The target was a thiamine-binding protein domain-containing protein, possibly a single domain of it: MLIAFSVAPSLAADDTGSVSDAVARAITVVRESGLPHRTDAMFTTVEGEWDECLAVVKRCCDVLAEASPRVSLVLKADIRPGFSGELDGKLERLEAAIERQRSGPAPA

The starting design was a 64-residue minibinder: GNNFDQPVPLPKPGETVPFTEDQLFAAVDHYGKKYGRSIELEVDGDEAKIYANGRLVARYRLVN

Predicted structure:
Amino acid sequence: MLIAFSVAPSLAADDTGSVSDAVARAITVVRESGLPHRTDAMFTTVEGEWDECLAVVKRCCDVLAEASPRVSLVLKADIRPGFSGELDGKLERLEAAIERQRSGPAPA
Amino acid sequence: GNNFDQPVPLPKPGETVPFTEDQLFAAVDHYGKKYGRSIELEVDGDEAKIYANGRLVARYRLVN
Repeated sequence: MLIAFSVAPSLAADDTGSVSDAVARAITVVRESGLPHRTDAMFTTVEGEWDECLAVVKRCCDVLAEASPRVSLVLKADIRPGFSGELDGKLERLEAAIERQRSGPAPA
Repeated sequence: GNNFDQPVPLPKPGETVPFTEDQLFAAVDHYGKKYGRSIELEVDGDEAKIYANGRLVARYRLVN
């Protein structure tokens, strides 16, 4: 199953170096979890069992809370018991369908 | 890792319930297991909202 999440400090004041360090520690939490993951410009997506994924997100929040009195969190969970390889699999299936359309113009 | 088996207060419709972060994640776990498929959590300031399959199912106020 997948959890995509975005966690950020909610500071009214200007950004500081300590905020950047806290974000780096949160990324380290994800990397050290051993779970398959992908980080894009807006979200980090982790794959695993529900309890494993949810624990990673909570620890990222805990790490940011050490540096910021307030933390914003957006989380979306795609709960698919017994499914794995979904982190790349959704994209791979889409690319395969696109390729079939491009290589399948056979006039009969 | 963390056990999310703590007792979870379930708010009545329209009710906003005070929560700690640990209780919020326990609530996410509860609704995830209950509804399955799609769970969304949105924390903005001191308010947290949980959506199950696109429907708002719980609203909480973070106390810390």

The site on the target combined a helical face, from Trp50 to Asp62, with a strand running from Val71 to Asp78. The binder's first helix and N-terminal loop lay against the helical face, while its second strand paired with the target's strand through backbone hydrogen bonds. All structures and changes in binding described here were predicted, and none was measured. Each design added substitutions to the current lead, the best binder up to that point.

The first design carried Ser38Ile in the binder's pairing strand, where serine had only grazed the target's Lys76 and Ala77. The substitution was computed to be favorable and entered the current lead. Isoleucine rested against the target's Lys76 and Asp78. Charged side chains have nonpolar stems, and covering these probably helped, as may the preference of isoleucine for strands.

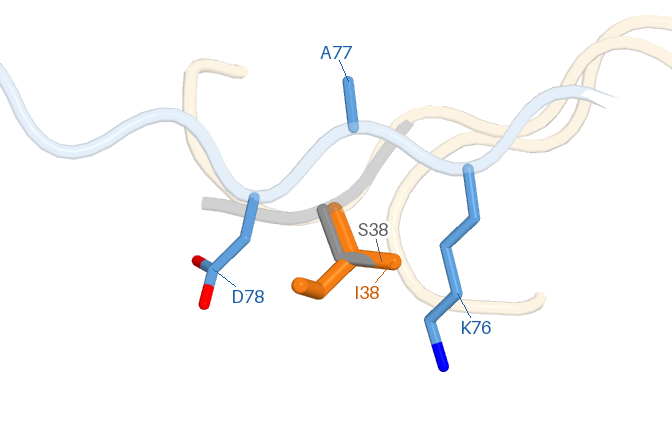
Ser38Ile beside the target's Lys76, Ala77 and Asp78, with the old side chain gray, the new one orange and target residues blue. The close-ups each come from a single predicted structure, whose polar contacts are dashed; some don't hold up in repeat predictions, and the text doesn't count them.

Phe25Met + Glu40Leu altered both helix and strand. The phenylalanine had lain against the target's Leu54, Val57, Lys58 and Cys61, and the glutamate against its Lys76. The calculation disfavored the pair, and the current lead stood. Leucine still reached Lys76, but methionine retained only Val57 and Lys58. The binder's Asp22 and Lys33 also lost their salt bridges, although its Asp29 gained contact with the target's Leu54. Loss of the broad aromatic ring was the likelier cause, though it was not isolated.

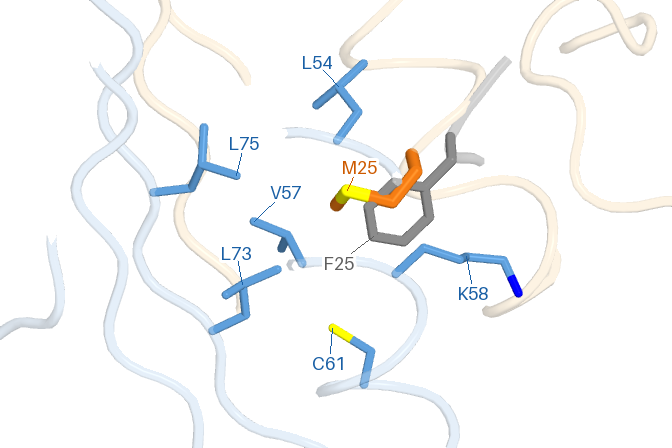
Phe25Met among the target's Leu54, Val57, Lys58 and Cys61.

Leu41Ile rearranged a strand side chain that touched the target's Leu73 and Leu75. It was computed to be roughly neutral and was not kept. Isoleucine gave up Leu73 but preserved both the packing and the backbone hydrogen bond with Leu75, suggesting that the lost contact mattered little.

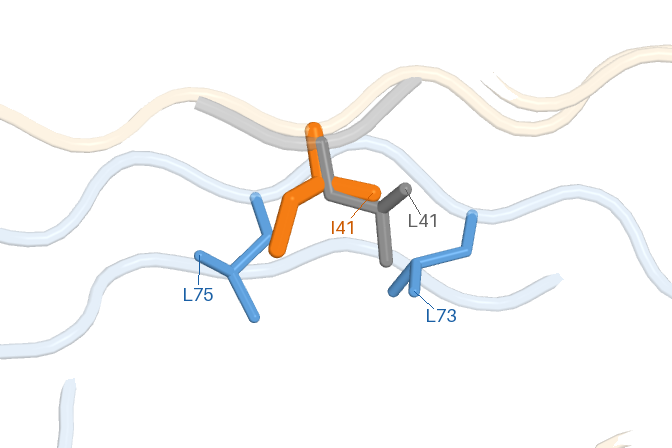
Leu41Ile next to the target's Leu73 and Leu75.

In Asp29Lys + Glu42Phe, the helix aspartate had been hydrogen-bonded to the target's Trp50, close to its negatively charged Asp51, while the strand glutamate had scarcely reached its Leu73. This design was favored by the calculation and became the current lead. Lysine lay against Trp50 and formed a salt bridge with Asp51, and phenylalanine covered the target's Val74. Replacing repulsion with attraction and adding nonpolar contact could both have contributed. Neighboring contacts shifted too: among other changes, the binder's Lys33 lost its bridge to Asp51, and its Leu41 no longer met Leu73, which its Phe25 now touched.

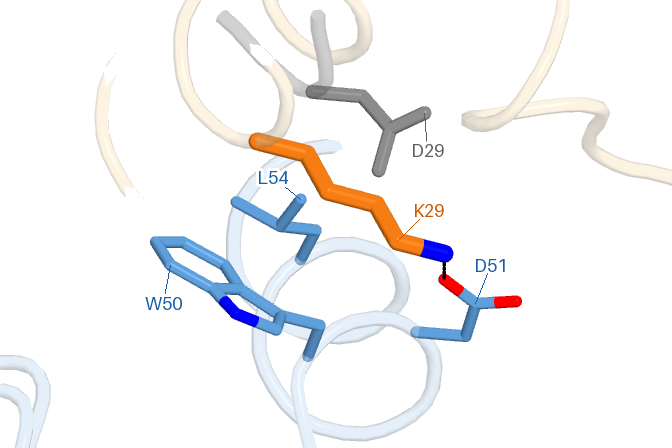
Asp29Lys facing the target's Trp50, Asp51 and Leu54.

Gly45Gln added a side chain to a binder loop that had only brushed the target's Arg70 and Val71. Predicted binding hardly moved, so glycine stayed. Glutamine leaned on Arg70, a peripheral contact that apparently offered little.

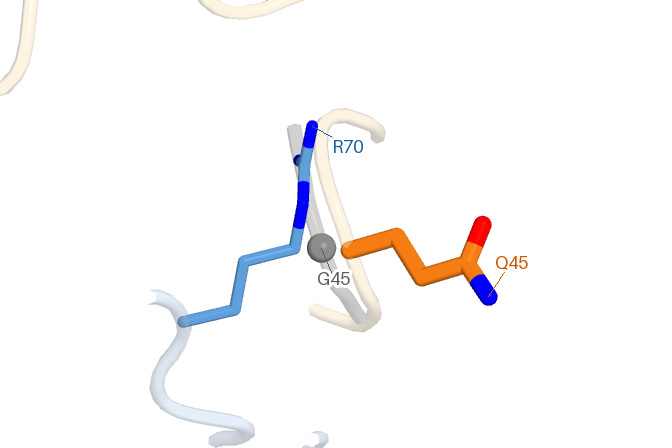
Gly45Gln near the target's Arg70.

Asn2Met + Val43Ile replaced a loop residue touching the target's Lys58 and a strand residue that met its Leu73 through both side chain and backbone. The calculation was indifferent to the pair, and neither was retained. Methionine additionally reached the target's Ala55, and the binder's Glu21 formed a salt bridge with Lys58, while isoleucine reproduced the contacts of valine. The added contacts brought no evident benefit.

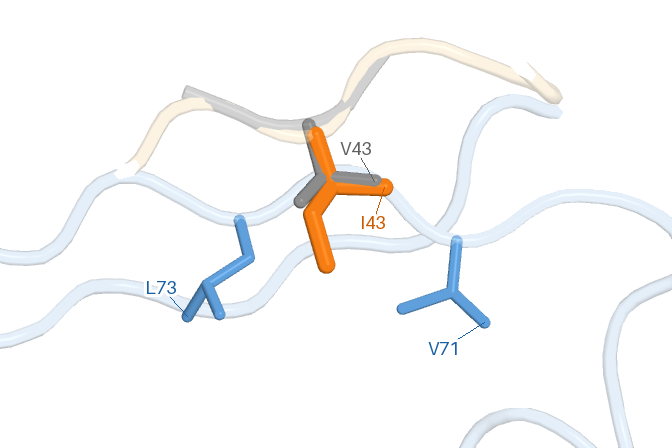
Val43Ile alongside the target's Val71 and Leu73.

Glu21Arg reversed a charge on the binder's helix that sat near the like charge of the target's Asp62. The computed effect was negligible, leaving the current lead unchanged. Arginine formed a salt bridge with Asp62 and touched the target's Cys61. The cost of desolvating and ordering a long side chain may have offset that attraction.

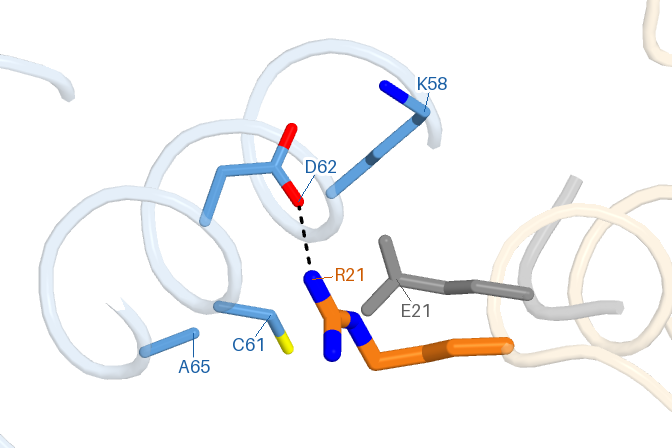
Glu21Arg with the target's Lys58, Cys61 and Asp62.

Phe25Glu + Gly32Ile changed two helix positions. The ring had contacted the target's Val57, Lys58 and Leu73, and the glycine had lain just within reach of its Trp50 and Ile79. The design was strongly disfavored by the calculation and was dropped. No reliable bound arrangement emerged, so new contacts could not be assigned. A charge in a largely nonpolar patch and added bulk at a close approach were both plausible causes.

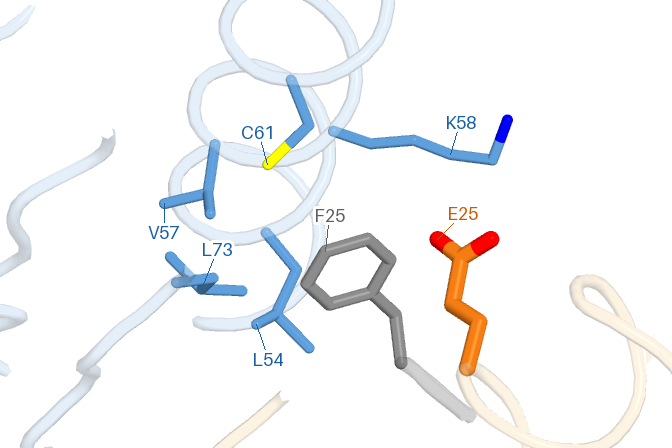
Phe25Glu shown with the target's Leu54, Val57, Lys58 and Leu73.

Pro18Glu + Gly32Leu replaced the same glycine together with a proline in the binder's first strand that had no persistent target contact. The combination was computed to be highly unfavorable and was set aside. Glutamate likewise made no lasting contact, whereas leucine met the target's Trp50, Ala77 and Ile79, and the binder's Arg37 gained a salt bridge to the target's Asp78. These gains did not explain the result. Leucine may have crowded the interface, or losing proline may have disturbed the binder's fold.

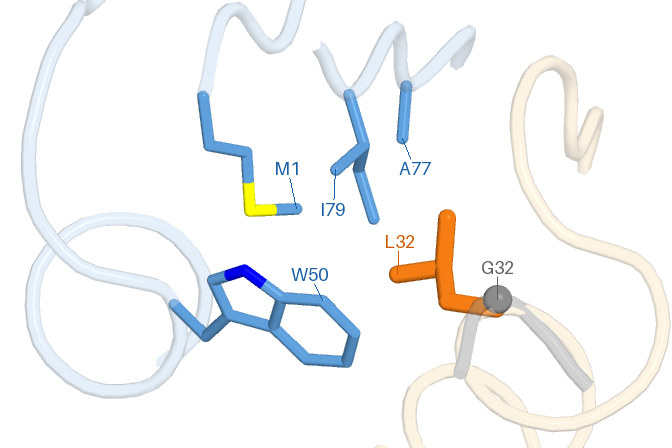
Gly32Leu amid the target's Trp50, Ala77 and Ile79.

Phe4Met + Phe25Ile removed two rings: one in the N-terminal loop, spanning the target's Asp51, Leu54, Ala55 and Lys58, and the helix ring on its Val57, Lys58 and Leu73. The calculation disfavored this design, and both phenylalanines remained in the current lead. Methionine found no stable contact and isoleucine touched only Leu54, so neither seemed able to cover the helical face as a ring had.

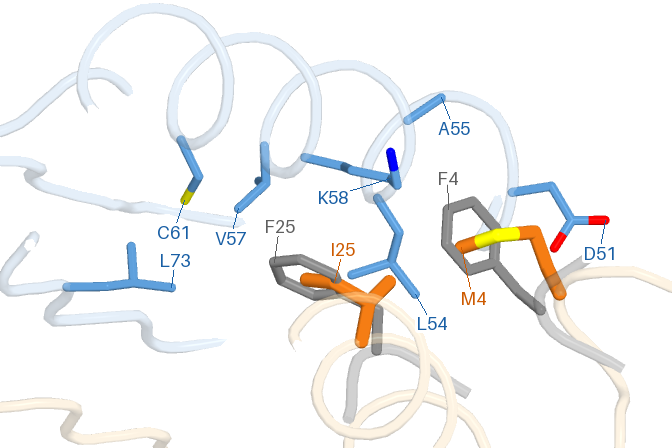
Phe4Met + Phe25Ile with the target's Asp51, Leu54, Ala55, Val57 and Lys58.

Leu41Ile was then applied again, now in a binder whose leucine touched only the target's Leu75. It made no appreciable difference to predicted binding and was not adopted. Packing and backbone pairing with Leu75 persisted, consistent with the two isomers being interchangeable here.

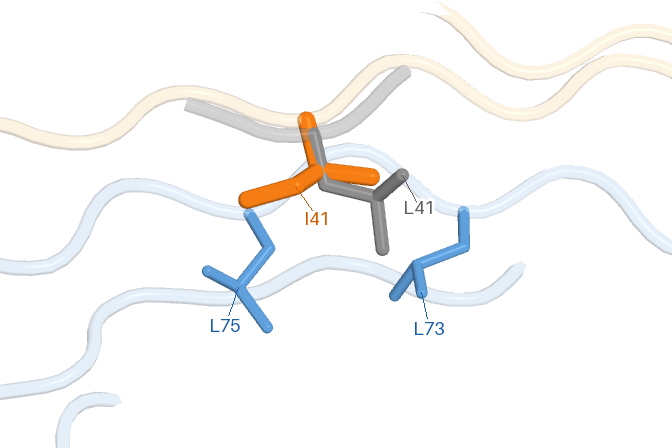
Leu41Ile beside the target's Leu73 and Leu75.

Val28Arg + Glu40Lys placed positive charges where a helix valine had touched the target's Trp50 and a strand glutamate its Lys76. Strongly disfavored by the calculation, the design went no further. The complex could not be modelled with confidence. Arginine may have been too large and polar for the valine's place, and lysine may have repelled Lys76, but their effects were not separated.

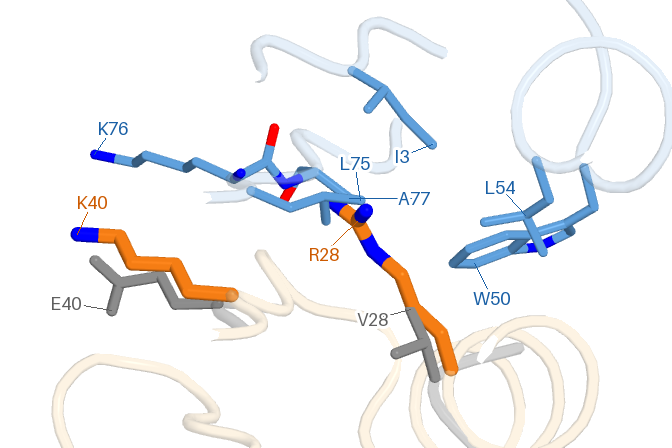
Val28Arg + Glu40Lys, laid onto the earlier design's pose, near the target's Trp50, Leu54 and Lys76.

Arg37Ala + Ile39Leu involved a loop residue and a strand residue whose backbones bonded to the target's Ile79 and Ala77, respectively. The arginine also sat near the target's Arg80, and the isoleucine rested on Ile79. The pair was computed to be about neutral and was not carried forward. Both the like-charge approach and the packing on Ile79 disappeared, while the hydrogen bonds survived. Either the side chains mattered little or their effects cancelled.

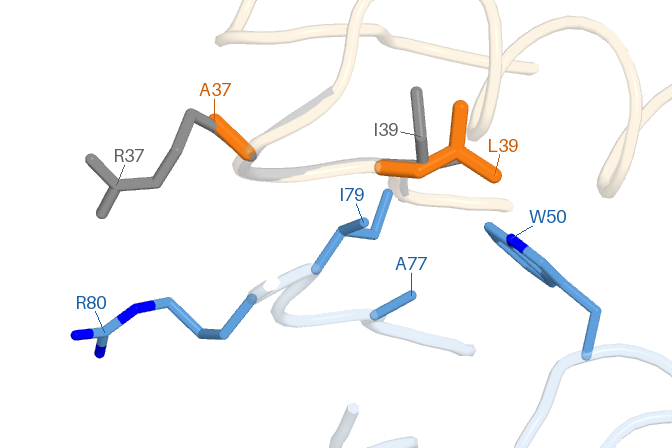
Arg37Ala + Ile39Leu by the target's Ala77, Ile79 and Arg80.

Gly1Ser + Glu40Met changed the binder's N-terminus, which had no regular partner, and the glutamate lying on the target's Lys76. The calculation favored this design, making it the current lead. Serine remained free and methionine still lay on Lys76, so the contacts alone gave no explanation. Methionine may have covered the lysine's hydrocarbon stem better, although a contribution from serine could not be excluded.

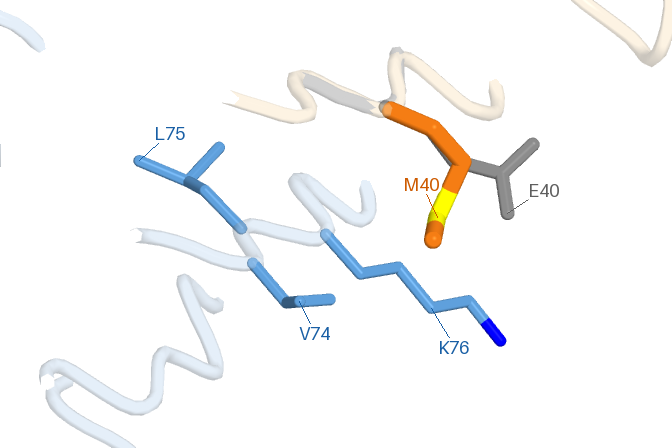
Glu40Met across from the target's Val74, Leu75 and Lys76.

Lys33Arg + Gly45Asn exchanged a helix lysine resting on the target's Trp50 and the loop glycine that skimmed its Arg70 and Val71. Computed binding was essentially unchanged, and the current lead held. Arginine maintained the Trp50 contact, while asparagine touched Arg70 and hydrogen-bonded to it, perhaps merely replacing a bond to water.

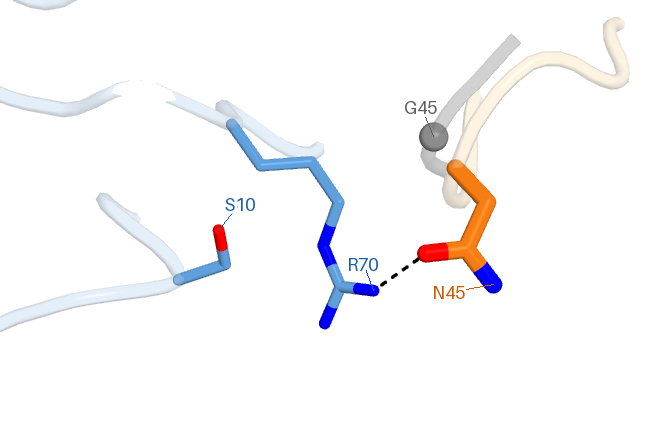
Gly45Asn with the target's Ser10 and Arg70.

Phe4Glu + Asp46Trp replaced the loop ring lying on the target's Asp51, Leu54, Ala55 and Lys58, along with a loop aspartate at the fringe of its Arg70. The result was computed to be unfavorable, and neither substitution was kept. Tryptophan settled against Arg70, but glutamate had no sustained contact with the target. The new peripheral packing probably could not compensate for the missing ring.

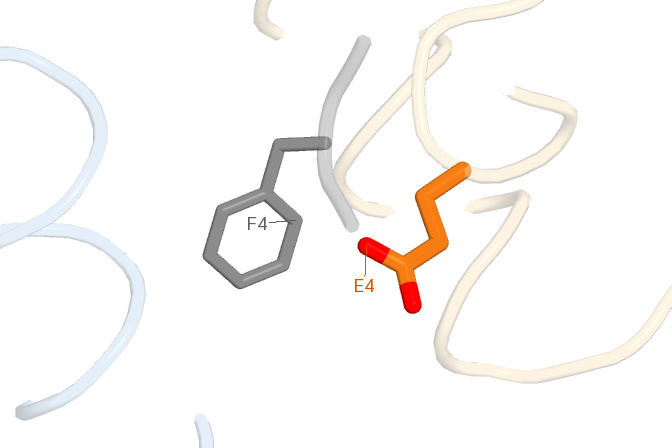
Phe4Glu, with the old binder laid onto the new pose and no target residue close enough to draw.

Phe4Val exchanged that same ring on the helical face for a small branched side chain. It was disfavored by the calculation, so phenylalanine stayed. Valine did not engage the target consistently. Because this substitution came alone, it indicated that nonpolar character was insufficient here and that the ring's reach and breadth probably mattered.

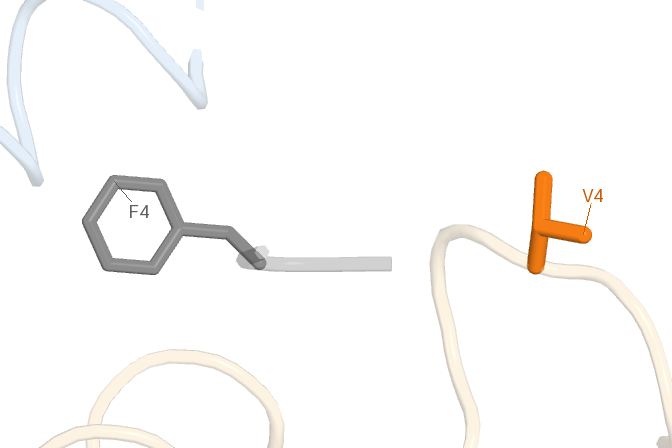
Phe4Val, with the old binder superimposed on the new pose and no target residue within drawing distance.

Leu41Val + Asp46Ile shortened the strand residue on the target's Leu75 and replaced the aspartate bordering its Arg70. The calculation showed no clear preference, and the pair was not retained. Valine kept the packing and backbone bond with Leu75, and isoleucine met Arg70. The binder's Gly45 gained a backbone hydrogen bond to the target's Val71, while the binder's Val28 lost contact with the target's Trp50, changes that may have balanced out.

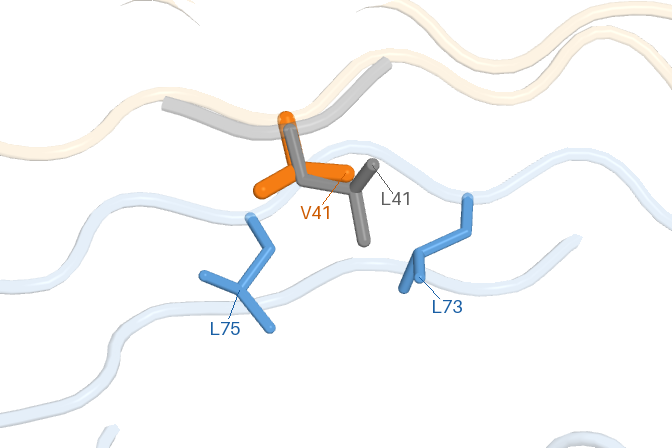
Leu41Val adjacent to the target's Leu73 and Leu75.

The best design overall carried Gly1Ser + Asp29Lys + Ser38Ile + Glu40Met + Glu42Phe. It was computed to be far more favorable than the start, and its interface was predicted with confidence.

Its sequence was: SNNFDQPVPLPKPGETVPFTEDQLFAAVKHYGKKYGRIIMLFVDGDEAKIYANGRLVARYRLVN

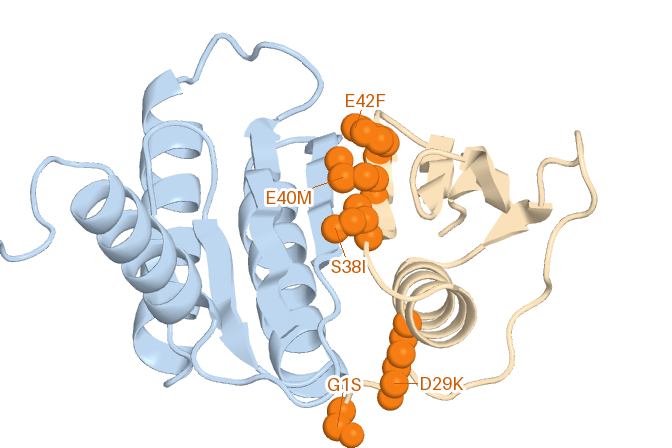
The whole final complex, with the target pale blue, the binder pale orange and side chains that differ from the start shown as orange spheres.

Taken together, the predictions favored a binder that paired with the target's strand while covering its helical face with aromatic rings. The backbone at binder positions 37, 39, 41 and 43 carried the pairing, and exchanges among branched nonpolar side chains were tolerated at the last three. Between them, the favored designs placed nonpolar residues at 38, 40 and 42 over the target's Asp78, Lys76 and Val74, though only Ser38Ile was tested alone. On the helical face, they kept the binder's Phe4 and Phe25, its Asp22 opposite the target's Lys58, and its compact Val28 and Gly32 near the target's Trp50, with lysine at 29 complementing the target's Asp51.

The calculation disfavored every design lacking either of those phenylalanines. It strongly disfavored those with bulk at binder position 32 or positive charges at both 28 and 40, although that evidence came from paired substitutions. Extra contacts with the target's Arg70 or a salt bridge to its Asp62 brought no predicted advantage.